# Mutating a nanobody against the proteasome subunit p27

The target was the probable 26S proteasome regulatory subunit p27 from Torulaspora, possibly a single domain of it, and the binder was a 115-residue nanobody. Every structure and every gain, loss or tie described here was computed rather than measured.

Target sequence: MTNVQLNGSLADPWIVEQVANLEQLSLPQVLELKSHIESELDRNFDRLKGHGADLSSPLITEDGFPRQDIDVLEVRLLRNYLNMLRNDLRAVIDRSQPLLATHSSLPVASQTTSTPTAFAEIYGLIPRSPMHSAGCQNGDKLVSVASVNATNHSNLSFLQQTIQGNANVALPLRILREGQVLDLTVTPTDTWGGSGLLGARFKLI

Starting nanobody: QVQLVESGGALVQPGGSLRLSCAASGFSSRYFDTRWYRQAPGKEREWVAGMPAGGDSTSYEDSVKGRFTISRDDARNTVYLQMNSLKPEDTAVYYCNVNMFRDYWGQGTQVTVSS

Predicted complex (target, then binder):
């Protein structure tokens, strides 16, 4: 994947986004981010070597002129990017340590309502069902239902438990539709004339 | 989970040689600055040698220049200190260090230079 240049500097937009949300990431997401940063470091260290340079050797001659044997501007851009990635990696490693310590016990569900991360797609929506009456459509991406979200749905089992435990209770529902977050309310019921409490099916994404 | 483990310290005669190893785990040492320090009895811990990320601009304390060499084996995730022409004043506990928002230290390895 080719890096996207932003404001005259190298940047990987996915890494930038993930690092900005680091405190909200699950352990698997933190480890994936770490791996991507390390791959980016390896690639850009290779690019720096390919320019005949490193992170610290002088870019000027003893006479005070820029070295003529290297692309000094490109080397400075690469050094800045590598240092940014190293700082990000330090933060990611530090974040991973408490998560690894707690992960060695039973899996812990965590909730976040601030991220637009969807975990399921709605399909098989039945007309006049609770989900249909709430304003859902086939193809909507499920972000959260009450306290259930991408980090704690447990392969949809916590979602199922939450719906079953909240029959006839209005629950907050957050979805993504065409990239837009919509906040809806659904009341699971068995009195709507069809099977199930919601009248929709979910596919993990 | 970040861990540094030093080894290779021994008793050696003046003029002898030793190679110290610092095995790193929980991070890849090629991405961070690693350093060797030493502490003689009754003295403060002092910097000996440094290896920046990328491994290109090694640096040394004046009294060890020309005798000590820091190096890195990325495949083993290990940093070395090759010590030649050892003197009694090199006697100390040698520590490996990495700075990753805070300092991480190994347990140290004892080097004794004595006849």

Residues are numbered sequentially along each chain, not by an antibody scheme.

The nanobody sat against a largely helical surface. In CDR1, Tyr31 lay against target Glu38, Leu41, Asp42, Phe45 and Leu89, hydrogen-bonding to Asp42 and the Glu38 backbone, while its own backbone bonded to target Arg86. Binder Phe32 rested on target Leu89, Arg90 and Ile93, and binder Arg30 and Asp33 formed salt bridges with target Asp42 and Arg86, respectively. CDR2 reached the target loop containing Asp54 and Ser56, and CDR3 followed the helix from Arg90 to Gln97.

## Phe27Leu and Asp33Leu

Together, Phe27Leu and Asp33Leu greatly weakened predicted binding. Phe27 had only grazed target Ile93, whereas Asp33 had paired with target Arg86, which leucine cannot do. Losing that salt bridge was a plausible cause, but the mutant could not be placed reliably and neither mutation was tested alone.

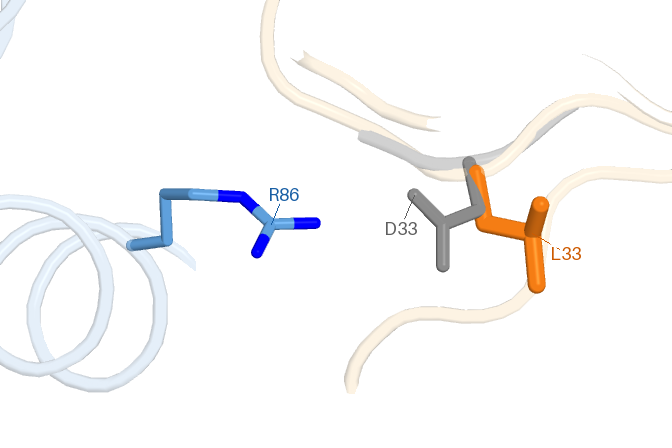
Asp33Leu overlaid on the earlier pose near target Arg86, with the old side chain gray, the new one orange and the target blue. Dashes in these pictures mark polar contacts in a single prediction; some don't hold up in repeat predictions, and the text doesn't count them.

## Tyr31Val

With Tyr31Val, modelled engagement fell below that of the starting design. Valine kept target Leu41, Phe45 and the backbone bond to Arg86, but lost Glu38, Asp42 and Leu89. Binder Arg30 also switched its salt bridge from target Asp42 to Asp46. Valine was probably too short to cover the patch.

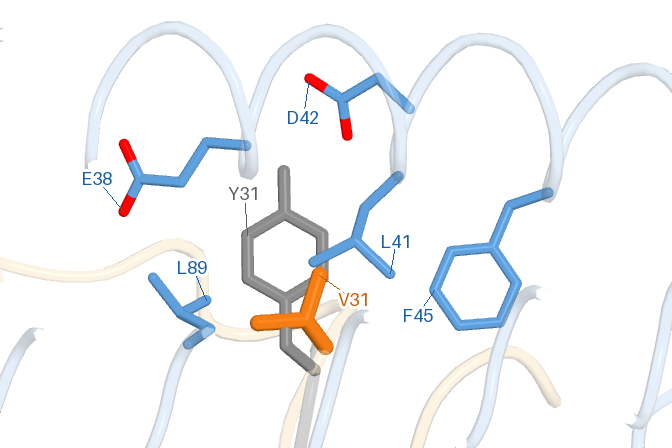
Tyr31Val beside target Glu38, Leu41, Asp42, Phe45 and Leu89.

## Tyr31Lys and Ala53Tyr

When Tyr31Lys and Ala53Tyr were introduced, predicted affinity dropped sharply. No dependable pose emerged. Lysine may have suited the patch's hydrophobic residues poorly despite the acids nearby, or tyrosine may have been too bulky where Ala53 had touched target Arg86.

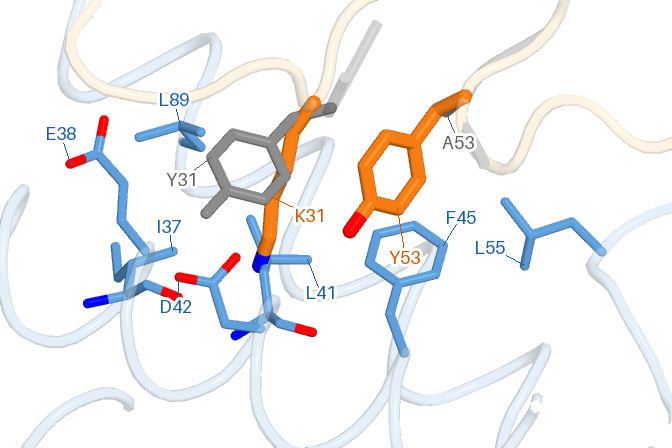
Tyr31Lys and Ala53Tyr overlaid on the earlier pose, with target Ile37, Glu38, Leu41, Asp42, Phe45, Leu55 and Leu89.

## Tyr31Asp and Asp56Ser

The mutant carrying Tyr31Asp and Asp56Ser showed greatly diminished computed binding. Serine removed a negative charge near target Asp54, but aspartate replaced the ring with a new one near target Glu38 and Asp42. Repulsion and lost packing could have outweighed any relief, although the pose was too uncertain to tell.

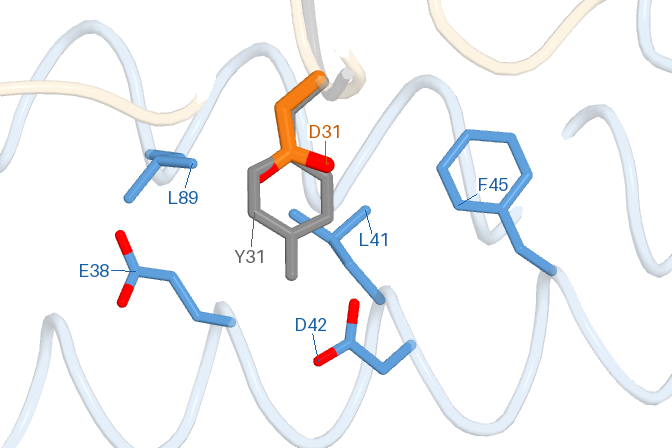
Tyr31Asp overlaid on the earlier pose, with target Glu38, Leu41, Asp42, Phe45 and Leu89.

## Tyr31Phe and Asn99Asp

Tyr31Phe with Asn99Asp strengthened predicted binding. Phenylalanine gave up the hydroxyl's hydrogen bonds but covered the same target residues. Asn99 had brushed target Arg90, while Asp99 had no lasting partner. The binder shifted, bringing its Met100 onto target Arg90. These contacts did not clearly explain the gain, but both mutations were carried forward.

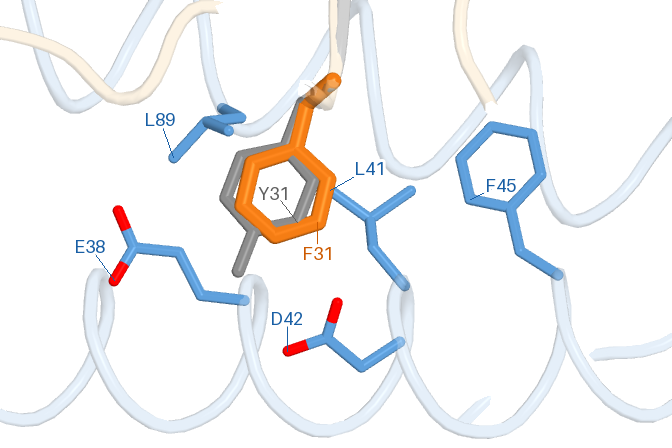
Tyr31Phe with target Glu38, Leu41, Asp42, Phe45 and Leu89, the old binder overlaid on the new pose.

## Phe31Asn

Phe31Asn reduced modelled engagement to far below that of the best design so far. The mutant had no reliable pose. A small polar amide presumably could not replace the ring's broad contact with target Leu41, Phe45 and Leu89.

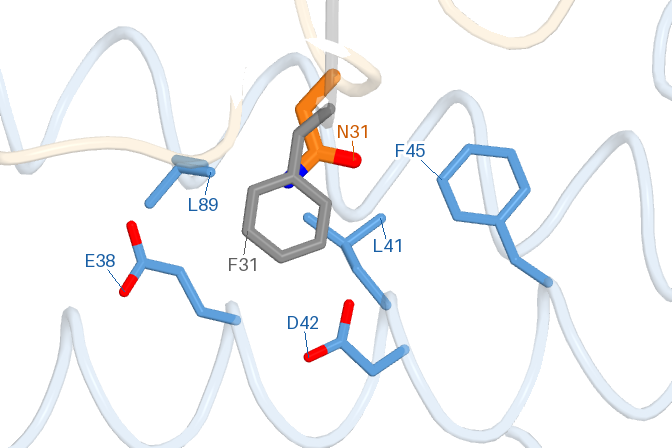
Phe31Asn near target Glu38, Leu41, Asp42, Phe45 and Leu89.

## Phe31Tyr

After Phe31Tyr, predicted affinity held roughly steady. The hydrogen bonds to target Asp42 and the Glu38 backbone returned, while packing on Phe45 lapsed. The ring therefore seemed to matter more than the hydroxyl, and the earlier gain probably owed more to Asn99Asp, which this mutant retained. Phe31 stayed in the design.

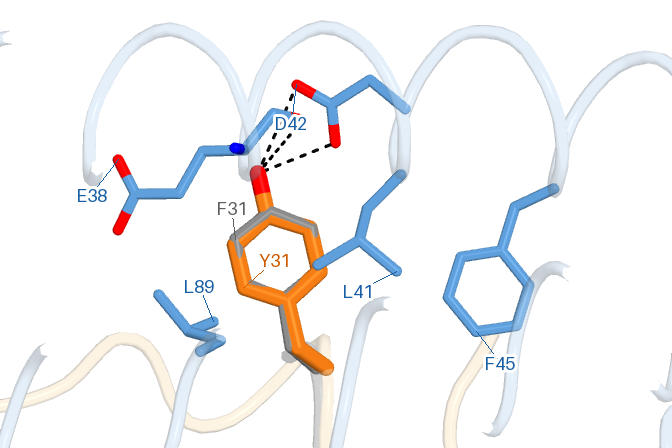
Phe31Tyr beside target Glu38, Leu41, Asp42, Phe45 and Leu89.

## Gly54Ser and Asp99Lys

In the Gly54Ser and Asp99Lys mutant, computed binding was greatly diminished. The pose moved, and Ser54 lay against target Leu55, whereas glycine had skimmed Phe45. Lys99 just reached target Arg90. A positive charge beside that arginine may have been unfavorable, as may the loss of glycine's backbone freedom.

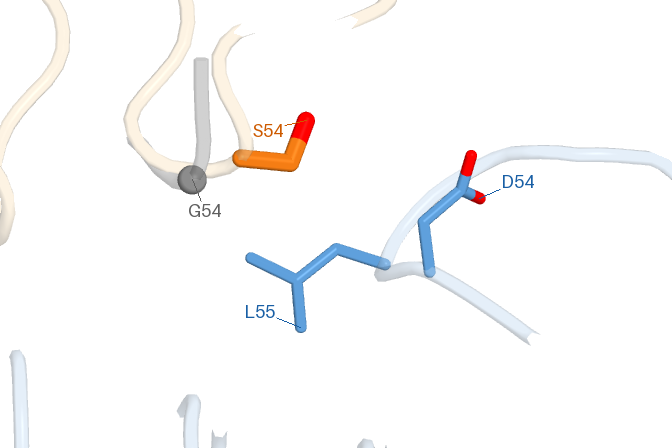
Gly54Ser with target Asp54 and Leu55, the old binder overlaid on the new pose.

## Pro52Glu

Pro52Glu in CDR2 strengthened predicted binding. Proline had made no lasting contact. In a shifted pose, glutamate packed against target Asp54 and Leu55 and hydrogen-bonded to Ser56 and the backbones of Leu55 and Ser56. This hold on the loop apparently outweighed the like charge of Asp54 and the loss of binder Phe31's backbone bond to target Arg86. Glu52 was kept.

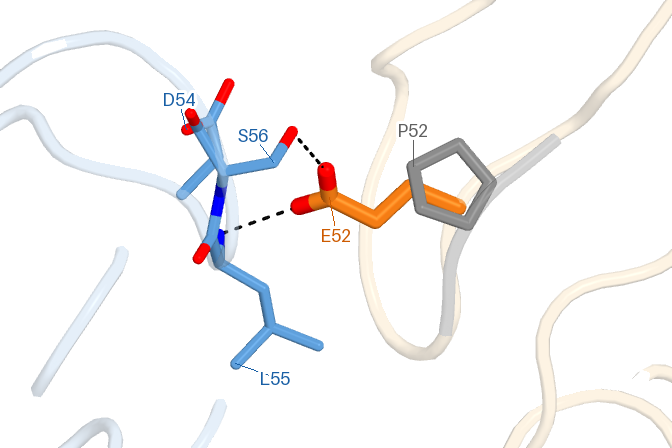
Pro52Glu with target Asp54, Leu55 and Ser56, the old binder overlaid on the new pose.

## Gly54Ala and Asp99Met

Gly54Ala with Asp99Met left modelled engagement far below that of the best design so far. Ala54 pressed more closely on target Phe45 than glycine had, and Met99 grazed Arg90. As the binder moved, its Glu52 lost contact with target Asp54 and its bond to the Leu55 backbone. That looser hold may have contributed, but positions 54 and 99 had again changed together, so neither could be singled out.

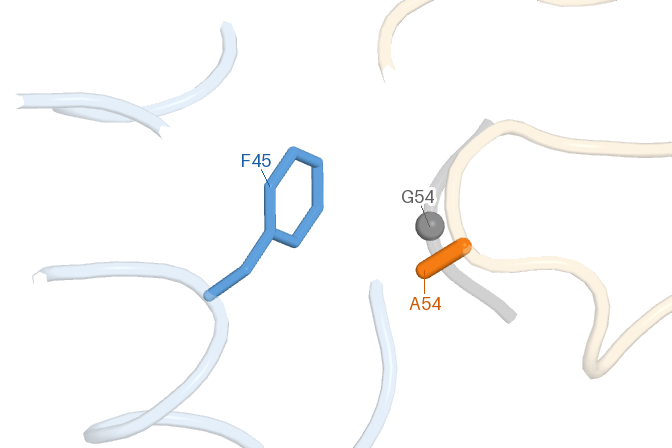
Gly54Ala with target Phe45, the old binder overlaid on the new pose.

## Ser28Gly and Phe32Leu

When Ser28Gly and Phe32Leu were combined, predicted affinity fell. Gly28 made a backbone hydrogen bond to target Glu38, which serine had hardly touched. Leu32 kept target Leu89 but exchanged Ile93 for Arg90, and binder Glu52 lost part of its hold on the target loop. The smaller side chain at 32 or a more flexible CDR1 could have been responsible.

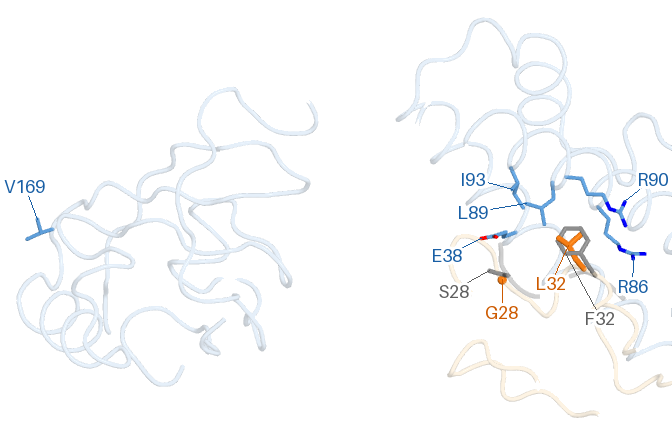
Phe32Leu and Ser28Gly with target Glu38, Arg86, Leu89, Arg90, Ile93 and Val169.

## Phe27Gln and Met100Glu

The mutant with Phe27Gln and Met100Glu showed diminished computed binding. Position 27 remained peripheral, now brushing target Glu38. Met100 had been resting on target Arg86, but Glu100 found no stable partner despite the arginines on that helix. New hydrogen bonds elsewhere in the shifted pose apparently did not make up for the lost packing and binder Glu52's lost bond to the target Ser56 backbone.

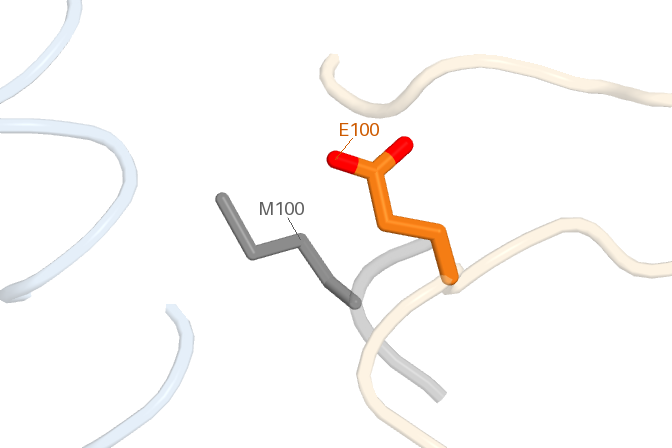
Met100Glu, with the old binder overlaid on the new pose and no target residue close enough to draw.

## Phe32Trp

Phe32Trp strengthened predicted binding. Phenylalanine had lain on target Leu89 and Ile93, whereas tryptophan covered Arg86, Leu89 and Arg90. Its broad indole ring probably suited this site because arginines offer both aliphatic stems and flat charged groups to pack against. As the pose adjusted, binder Phe31 regained its backbone bond to target Arg86, and binder Phe101 moved from target Arg90 to Arg86 and Asn87. Trp32 was carried forward.

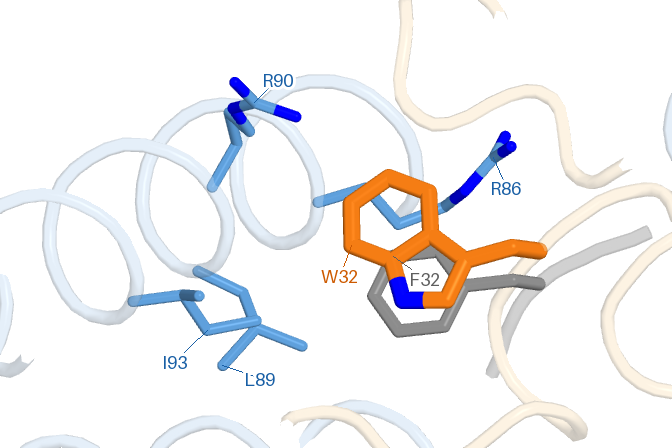
Phe32Trp beside target Arg86, Leu89, Arg90 and Ile93.

## Phe31Val and Gly54Met

Phe31Val with Gly54Met greatly reduced modelled engagement relative to the best design so far. Val31 touched only target Arg86, while Met54 took over Leu41, Asp42 and Phe45. In this rearrangement, binder Met100 and Tyr104 lost target Arg90. Filling the patch from CDR2 seemed a poor substitute for the CDR1 ring.

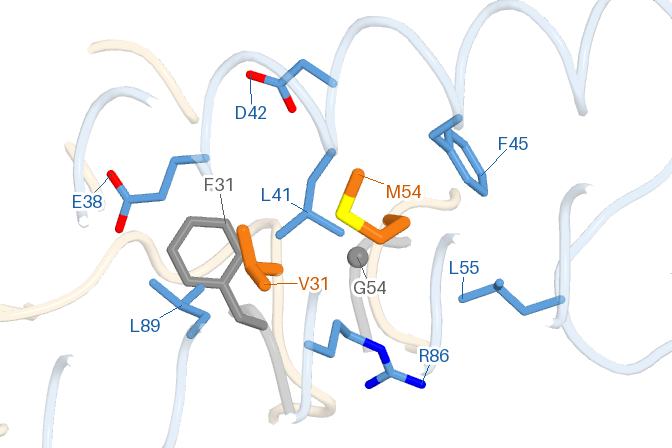
Phe31Val and Gly54Met with target Glu38, Leu41, Asp42, Phe45, Leu55, Arg86 and Leu89.

## Phe31Ile

With Phe31Ile, predicted affinity fell. Isoleucine kept target Glu38, Leu41 and Leu89 and packed against Arg86, but lost Asp42 and Phe45 as the pose shifted. Hydrophobicity alone seemed insufficient, since a branched chain did not span the patch as a flat ring had.

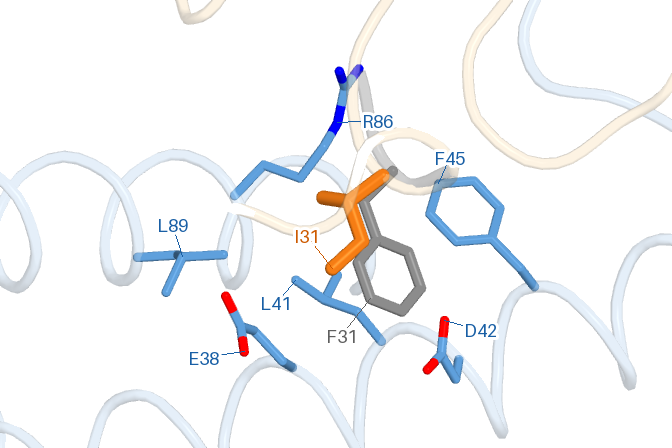
Phe31Ile with target Glu38, Leu41, Asp42, Phe45, Arg86 and Leu89, the old binder overlaid on the new pose.

## What the target wants from a binder

The best design overall combined Tyr31Phe, Phe32Trp, Pro52Glu and Asn99Asp. It had a confidently modelled interface and was predicted to bind far better than the starting nanobody.

Final nanobody: QVQLVESGGALVQPGGSLRLSCAASGFSSRFWDTRWYRQAPGKEREWVAGMEAGGDSTSYEDSVKGRFTISRDDARNTVYLQMNSLKPEDTAVYYCNVDMFRDYWGQGTQVTVSS

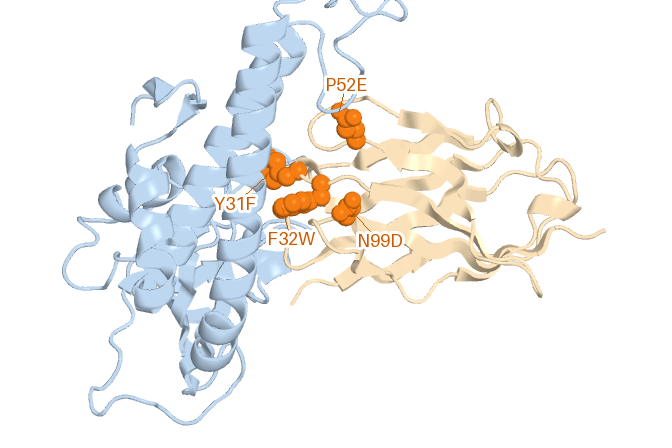
The final complex, with the target pale blue, the binder pale orange and the side chains that differ from the start as orange spheres.

The predictions favored aromatic side chains at the center of CDR1: phenylalanine or tyrosine at binder position 31 for the patch around target Leu41, Phe45 and Leu89, and tryptophan at 32 for target Arg86, Leu89 and Arg90. They also favored glutamate at 52, hydrogen-bonding to the target loop at Leu55 and Ser56, and probably aspartate at 99, although it made no steady contact. Around this core, binder Arg30 paired with target Asp42, and binder Met100, Phe101 and Tyr104 covered target Arg86, Asn87 and Arg90.

The clearest thing to avoid was a nonaromatic residue at 31, whether aliphatic, polar or charged. The predictions also leaned toward keeping binder Asp33, Gly54 and Met100, though more tentatively, because each was replaced only alongside another mutation.